# Mutating a minibinder against a bacterial DUF2249 protein

The target, a bacterial DUF2249 domain-containing protein: MTTTSTKTTVDVRTIAPRDRHPLIFGTFSSLAQDEALLLINDHDPKPLYYQFQAEHGGEFSWEYLEEGPDVWRVRIGRVAACCS

The starting minibinder, 70 residues long: QPETPYPDAFLKAVFSPREWANLQMLKRALREIRRKARLGIYTVDDAEAFRQGIRRMVHRILRRKAAAAQ

Modelled complex:
Amino acid sequence: MTTTSTKTTVDVRTIAPRDRHPLIFGTFSSLAQDEALLLINDHDPKPLYYQFQAEHGGEFSWEYLEEGPDVWRVRIGRVAACCS
Amino acid sequence: QPETPYPDAFLKAVFSPREWANLQMLKRALREIRRKARLGIYTVDDAEAFRQGIRRMVHRILRRKAAAAQ
């Protein structure tokens, strides 16, 4: 149904918290339109959703694929602002 | 810890209404994230990373406004 395909997986469960944000946003910036990253986290990454909304509102998609309790998987896609 | 190093009166005067409303939403989100971190739902590191994200957003907006005034 969706045309967005997962290009890469970012598993932050073994990454120091300070390094997680740069890795996730860096990976997102490398995505082409309709590409996505799969985020794997050990808890609900909802705080990250708010950061995407603030910095890339209207330009990303957010889909929970697994909602815990031990593993959280979210597909974060790059959406054309566009249609334009 | 404050979400930004700038007084609210200054930011309100400089930000557009949408930017101001977005900042207020993020401040509310930070309070909830901190509350849930104390409950173990999020981590304290998540709350701090979120606060730093707010600070970066504010600095980026201010830089854009300074450039637009040139």

The site is largely helical, taking in target P17, R18 and H21 and a stretch from H43 to E55. At the outset, L26 and I33 on binder helix 2 rest against target A54 and P47, respectively, and binder loop residue Y42 covers target K46 and P47. From binder helix 3, D45 meets target P17, D46 hydrogen-bonds to target H43, the A49 backbone hydrogen-bonds to target Q51, and F50 lies against target Y50 and Q51.

Nothing here is measured: all structures and effects on binding are computed. Every mutation is in the binder, and each mutant is compared with its parent, the best design so far.

## The loop and helix 3

Does Y42→N send predicted binding up, down, or leave it flat?

Result: Down. The parent's tyrosine lies over target K46 and P47, whereas the mutant cannot be placed reliably. A small polar amide is probably a poor substitute for a ring against proline. Y42 stays.

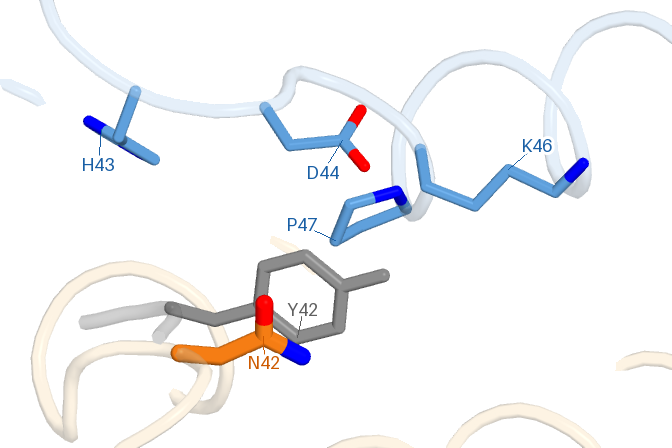
Y42→N beside target H43, D44, K46 and P47, with the old side chain gray, the new one orange and target residues blue. Each close-up shows one of several predicted models, with close polar atoms joined by dashes; the text counts only contacts that most of the models share.

What is the expected binding outcome of R56→L?

Result: No meaningful shift. On helix 3, arginine grazes target H21, while leucine settles against target P22. Binder N22 and M25 gain contact with target A54, but the A49 backbone loses its hydrogen bond to target Q51. These changes may cancel, and the parent is retained.

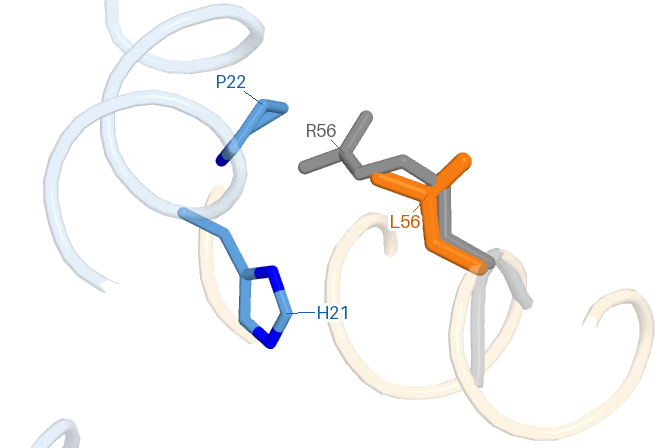
R56→L near target H21 and P22, with the old binder laid onto the new pose.

I need a binder at least as good as the parent. Is D45→Y predicted to clear that bar?

Result: Yes, by a wide margin. Aspartate contacts only target P17; tyrosine reaches R18 as well, plausibly because its ring offers more surface to the proline and the arginine's long side chain. Binder R60 gains a hydrogen bond to the target A54 backbone, though target Q51 loses its bond to binder A49 and its contact with F50. This mutant becomes the parent.

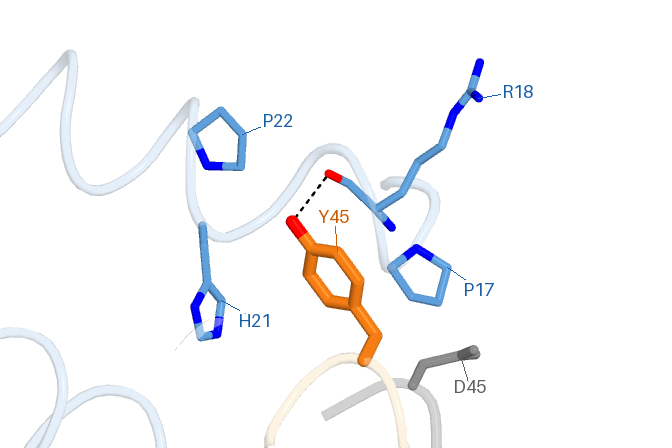
D45→Y with target P17, R18, H21 and P22.

## The middle of the interface

Up, down, or flat: how does F50→K affect modelled binding?

Result: Sharply down. Phenylalanine sits against target Y50, and with lysine no convincing complex emerges. Putting a charge in a packed, nonpolar position is the likely cost. The mutation is dropped.

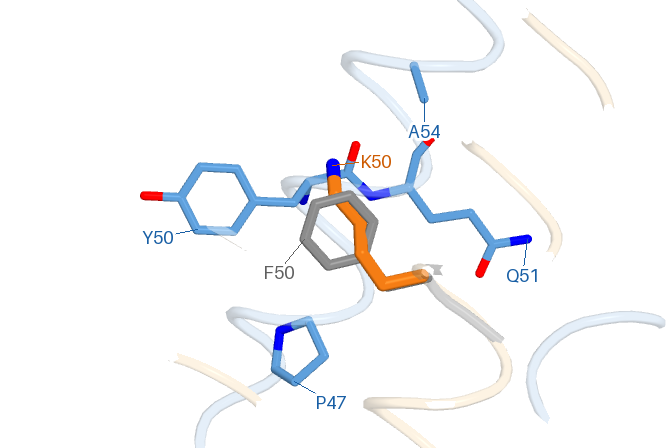
F50→K laid onto the parent's pose, with target P47, Y50, Q51 and A54.

What is the predicted outcome of F50→K + G53→E?

Result: A large reduction. Besides removing the ring that meets target Y50, this pair adds a charged side chain where glycine skims target Q51, A54 and E55. The binder's placement is uncertain. Since lysine alone is already very damaging, the glutamate's share is unknown. Neither is kept.

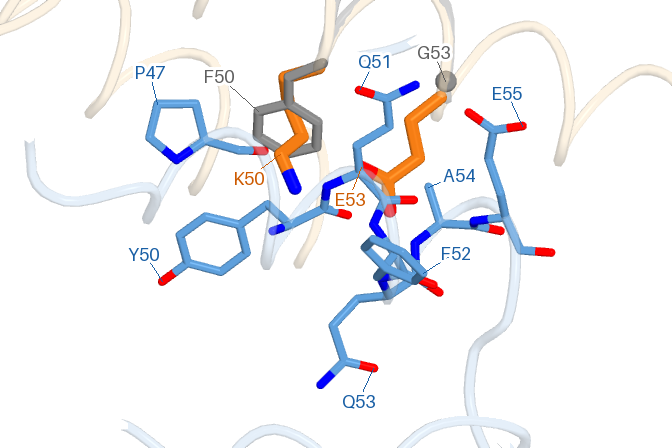
F50→K + G53→E laid onto the parent's pose, near target P47, Y50, Q51, A54 and E55.

Is D46→Q expected to bind at least as well as the parent?

Result: No, it falls far short. Aspartate hydrogen-bonds to target H43 and leans on P47, while the glutamine mutant has no dependable binding mode. Glutamine is both longer and neutral, so this comparison cannot separate reach from charge. D46 stays.

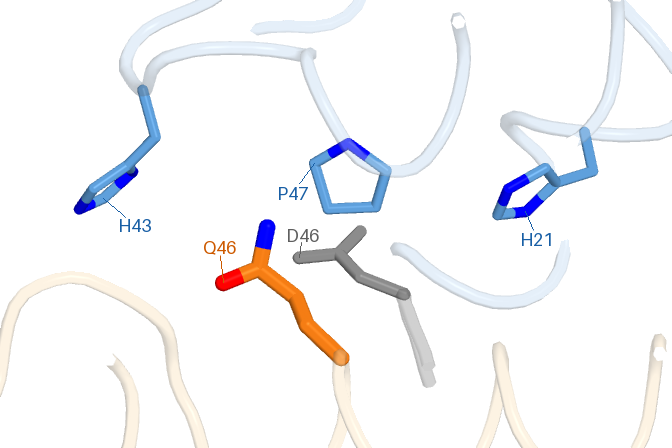
D46→Q with target H21, H43 and P47.

Does A49→V move computed binding up, down, or not at all?

Result: Far down. Alanine's methyl group fits against target H21, but with valine the complex cannot be modelled with confidence. There may be no room for a branched side chain, and valine also suits helices less well. The parent stands.

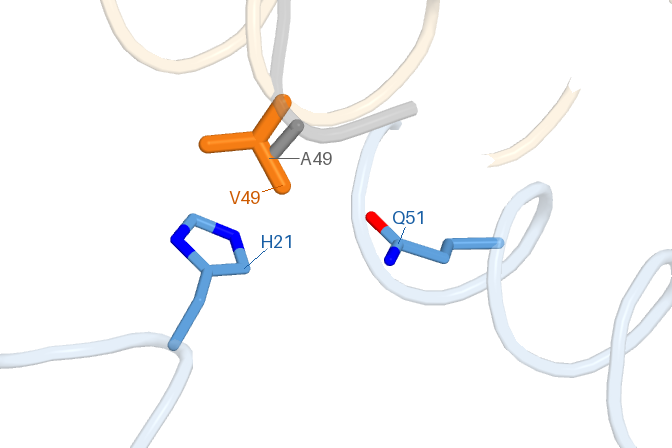
A49→V with target H21 and Q51.

What does F50→L do to predicted binding?

Result: An improvement. Leucine keeps the contact with target Y50 and adds Q51, suggesting that a smaller, flexible hydrophobe fits better here. The gain comes even though binder I33 loses touch with target Y50 and binder D46 gives up its hydrogen bond to target H43. L50 joins Y45 in the new parent.

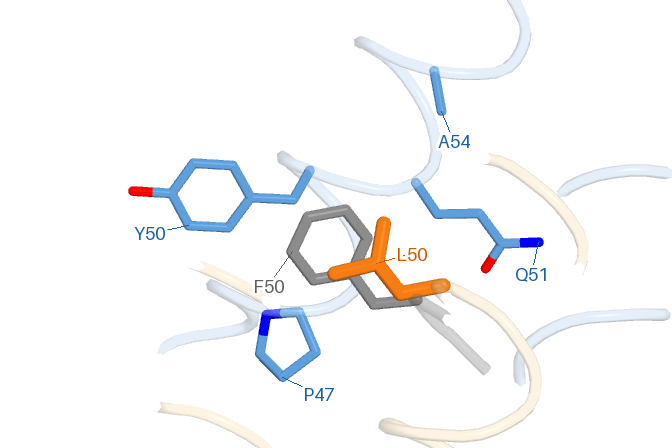
F50→L with target P47, Y50, Q51 and A54.

## Along the face of helix 3

Is R56→T predicted to match the parent or better?

Result: No, it falls short. In this parent, R56 forms a salt bridge with target E55, which the short, neutral threonine scarcely reaches. A new hydrogen bond from binder R60 to that glutamate's backbone apparently does not compensate. The earlier leucine may have been tolerated because its parent had no such bridge to lose. R56 stays.

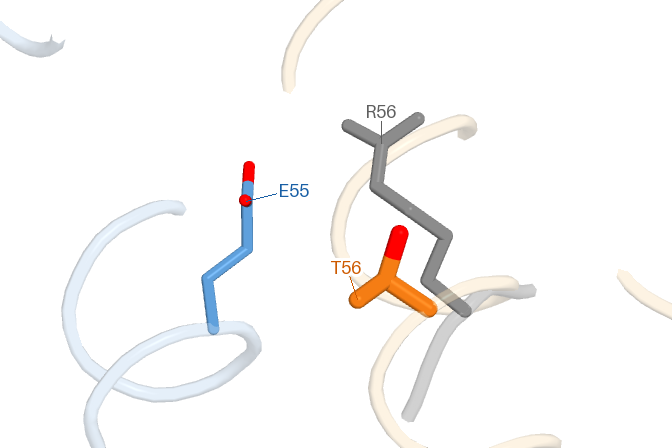
R56→T with target E55.

Up, down, or flat: where does D46→E take expected binding?

Result: Flat. Glutamate preserves the contact with target P47, extends to H21 and H43, and hydrogen-bonds to the latter. Binder I33 also regains target Y50. The added contacts bring no clear benefit, so D46 remains. Glutamate and glutamine are similar in length, which points to charge as the important feature, although their parents differ.

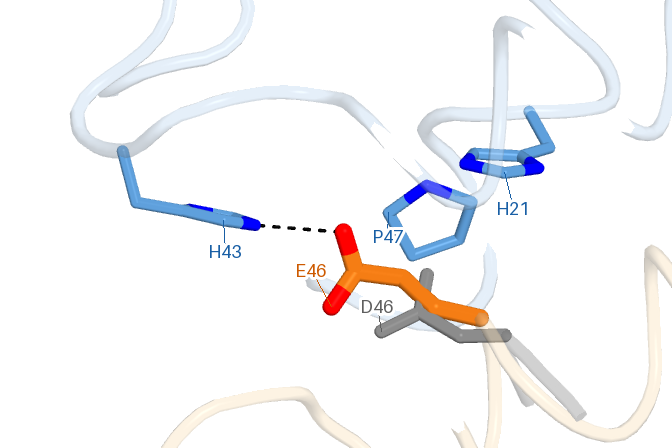
D46→E with target H21, H43 and P47.

What is the modelled binding outcome of A49→G?

Result: No real change. Alanine now rests on target H21 and Q51, and glycine only brushes them. Taken with the valine mutant, this suggests that being small matters more than the methyl group's contacts. The parent keeps A49.

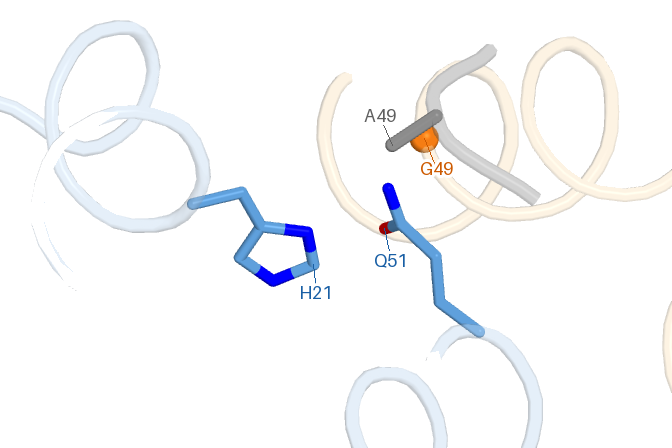
A49→G with target H21 and Q51.

Does L50→Y clear the parent's bar for predicted binding?

Result: No, it misses badly. Leucine nestles against target Y50 and Q51, while the mutant finds no trustworthy fit. Tyrosine restores phenylalanine's bulk and adds a hydroxyl, which may be hard to accommodate away from water. L50 is retained.

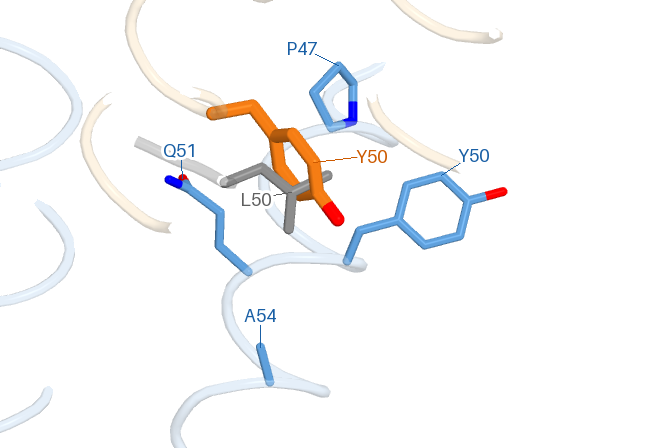
Binder L50→Y with target P47, Y50, Q51 and A54.

## Helix 2 and its neighbour

Is computed binding up, down, or flat with L26→V + Y45→L?

Result: Up. On helix 2, L26 contacts target Y50 and A54, whereas V26 contacts Q53 and A54; binder M25 also picks up target Q53. On helix 3, L45 covers target P17 and R18 as tyrosine does, so a ring seems unnecessary there. Neither mutation is tried alone, so the credit belongs to the pair, and both enter the parent.

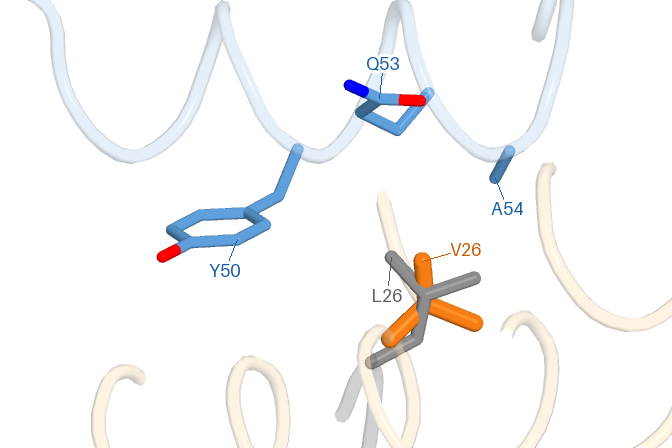
L26→V with target Y50, Q53 and A54.

What outcome is predicted for Q52→R?

Result: No appreciable shift. Neither side chain makes lasting contact with the target from this spot on helix 3, which probably explains why the added charge matters little. Q52 stays.

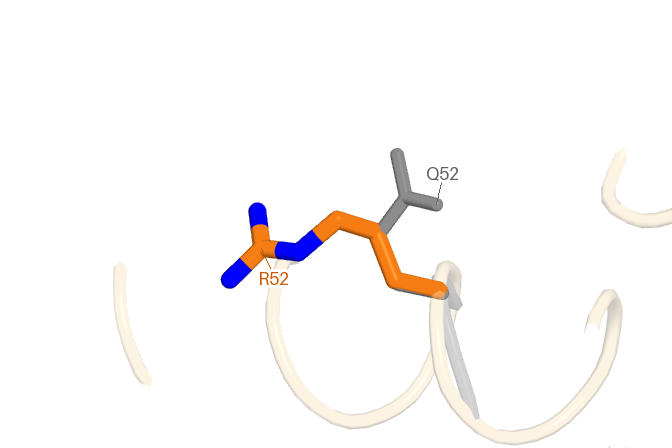
Q52→R, with no target residue close enough to be drawn.

Should I54→L bind as well as the parent, according to the prediction?

Result: No, it falls well below. Both residues only graze target A54, so the contacts do not explain the large loss. The different branching might disturb how helix 3 sits within the binder. I54 is kept.

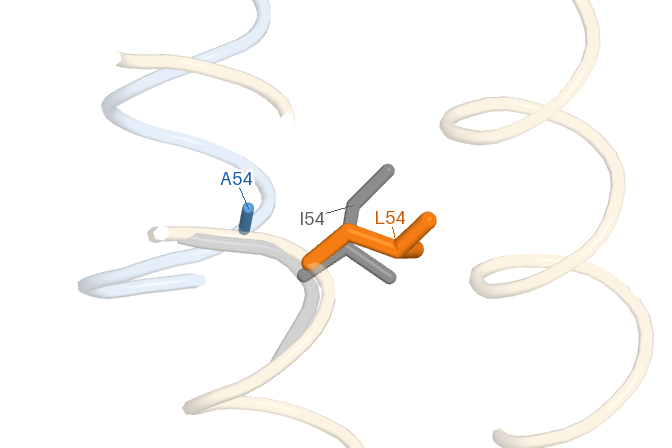
Binder I54→L with target A54.

## The flanks and centre of the site

Up, down, or flat: how does D46→Y + R56→M affect predicted binding?

Result: Steeply down. In the parent, D46 touches target P47 and hydrogen-bonds through its backbone to target Q51, while R56 pairs with target E55. The mutant has no reliable placement. Losing either charge or adding the bulky ring could be responsible, and the pair is discarded.

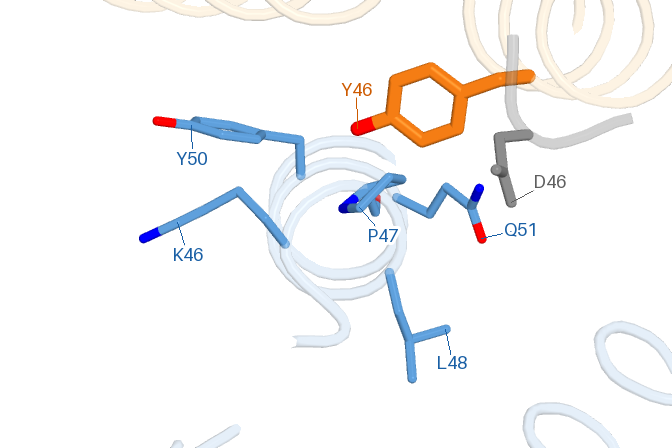
D46→Y laid onto the parent's pose, with target K46, P47, L48, Y50 and Q51.

What is the expected effect of Y42→W on binding?

Result: A reduction. Tyrosine in this loop now contacts target P47, and tryptophan reaches both K46 and P47, so lost contact cannot account for the drop. With asparagine also worse, tyrosine's size and shape may simply suit the loop. Y42 remains.

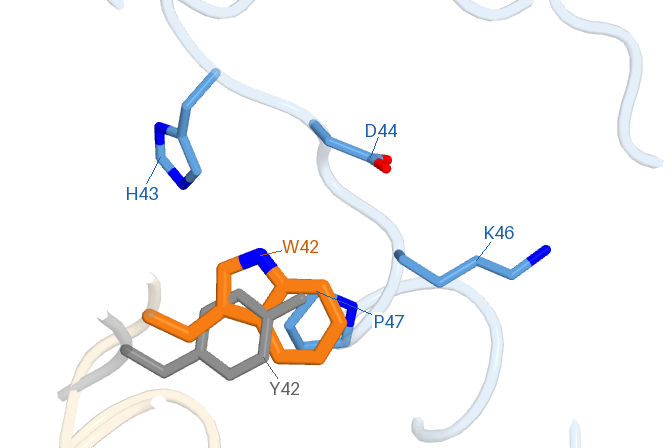
Y42→W with target H43, D44, K46 and P47.

Does R56→W + R60→Q at least equal the parent in modelled binding?

Result: No, it falls far short. W56 hardly meets target E55, where arginine makes a salt bridge, and Q60 loses the hydrogen bond to the target A54 backbone. Binder Y42 gains target H43, while binder A49 loses target H21. Removing both polar links from helix 3 probably drives the loss, though the blame cannot be divided. Both arginines stay.

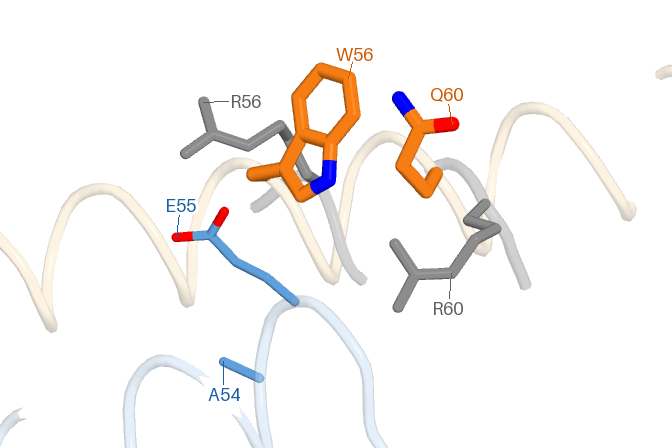
R56→W + R60→Q with target A54 and E55.

Does G53→I send predicted binding up, down, or leave it flat?

Result: Far down. Glycine lightly touches target A54 and E55, and isoleucine leaves no credible bound arrangement. The lack of a side chain likely lets helix 3 approach the target closely, which also fits the earlier pair containing G53→E. The parent is unchanged.

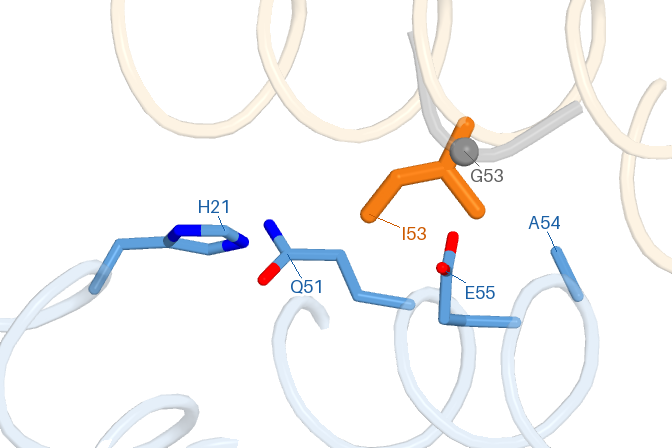
G53→I with target H21, Q51, A54 and E55.

## The whole interface

The best design carries L26→V + D45→L + F50→L and is predicted to bind far better than the start, with a confidently modelled interface.

Its sequence: QPETPYPDAFLKAVFSPREWANLQMVKRALREIRRKARLGIYTVLDAEALRQGIRRMVHRILRRKAAAAQ

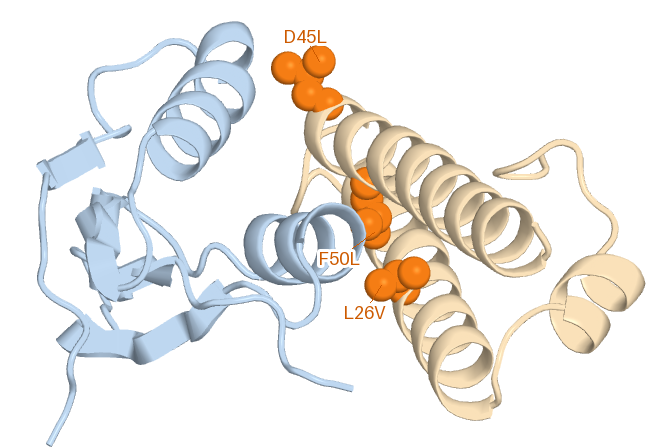
The final complex, with the target pale blue, the binder pale orange and side chains that differ from the start as orange spheres.

What does this target want from a binder?

The predictions favor a hydrophobic face of moderately sized side chains. At its centre, binder L50 meets target Y50 and Q51, and leucine is the best residue tried there. Binder position 45 does better with more nonpolar surface than aspartate offers to target P17 and R18: tyrosine serves, as does leucine alongside V26. Binder M25, V26, A29 and M57 cover the patch formed by target Y50, Q53 and A54, while binder I33 and Y42 hold target P47.

Around that face, the predictions favor an acid, aspartate or glutamate, at binder position 46. They also favor keeping binder R56, paired with target E55, and probably R60, which reaches the target A54 backbone but is never mutated alone. Where the helices come close, small residues are preferred: alanine or glycine at binder position 49, and glycine at 53.

The binder changes they advise against are lysine or tyrosine at 50, added bulk at 49 or 53, a neutral residue at 46, asparagine or tryptophan at 42, and even the mild-looking exchange of I54 for leucine.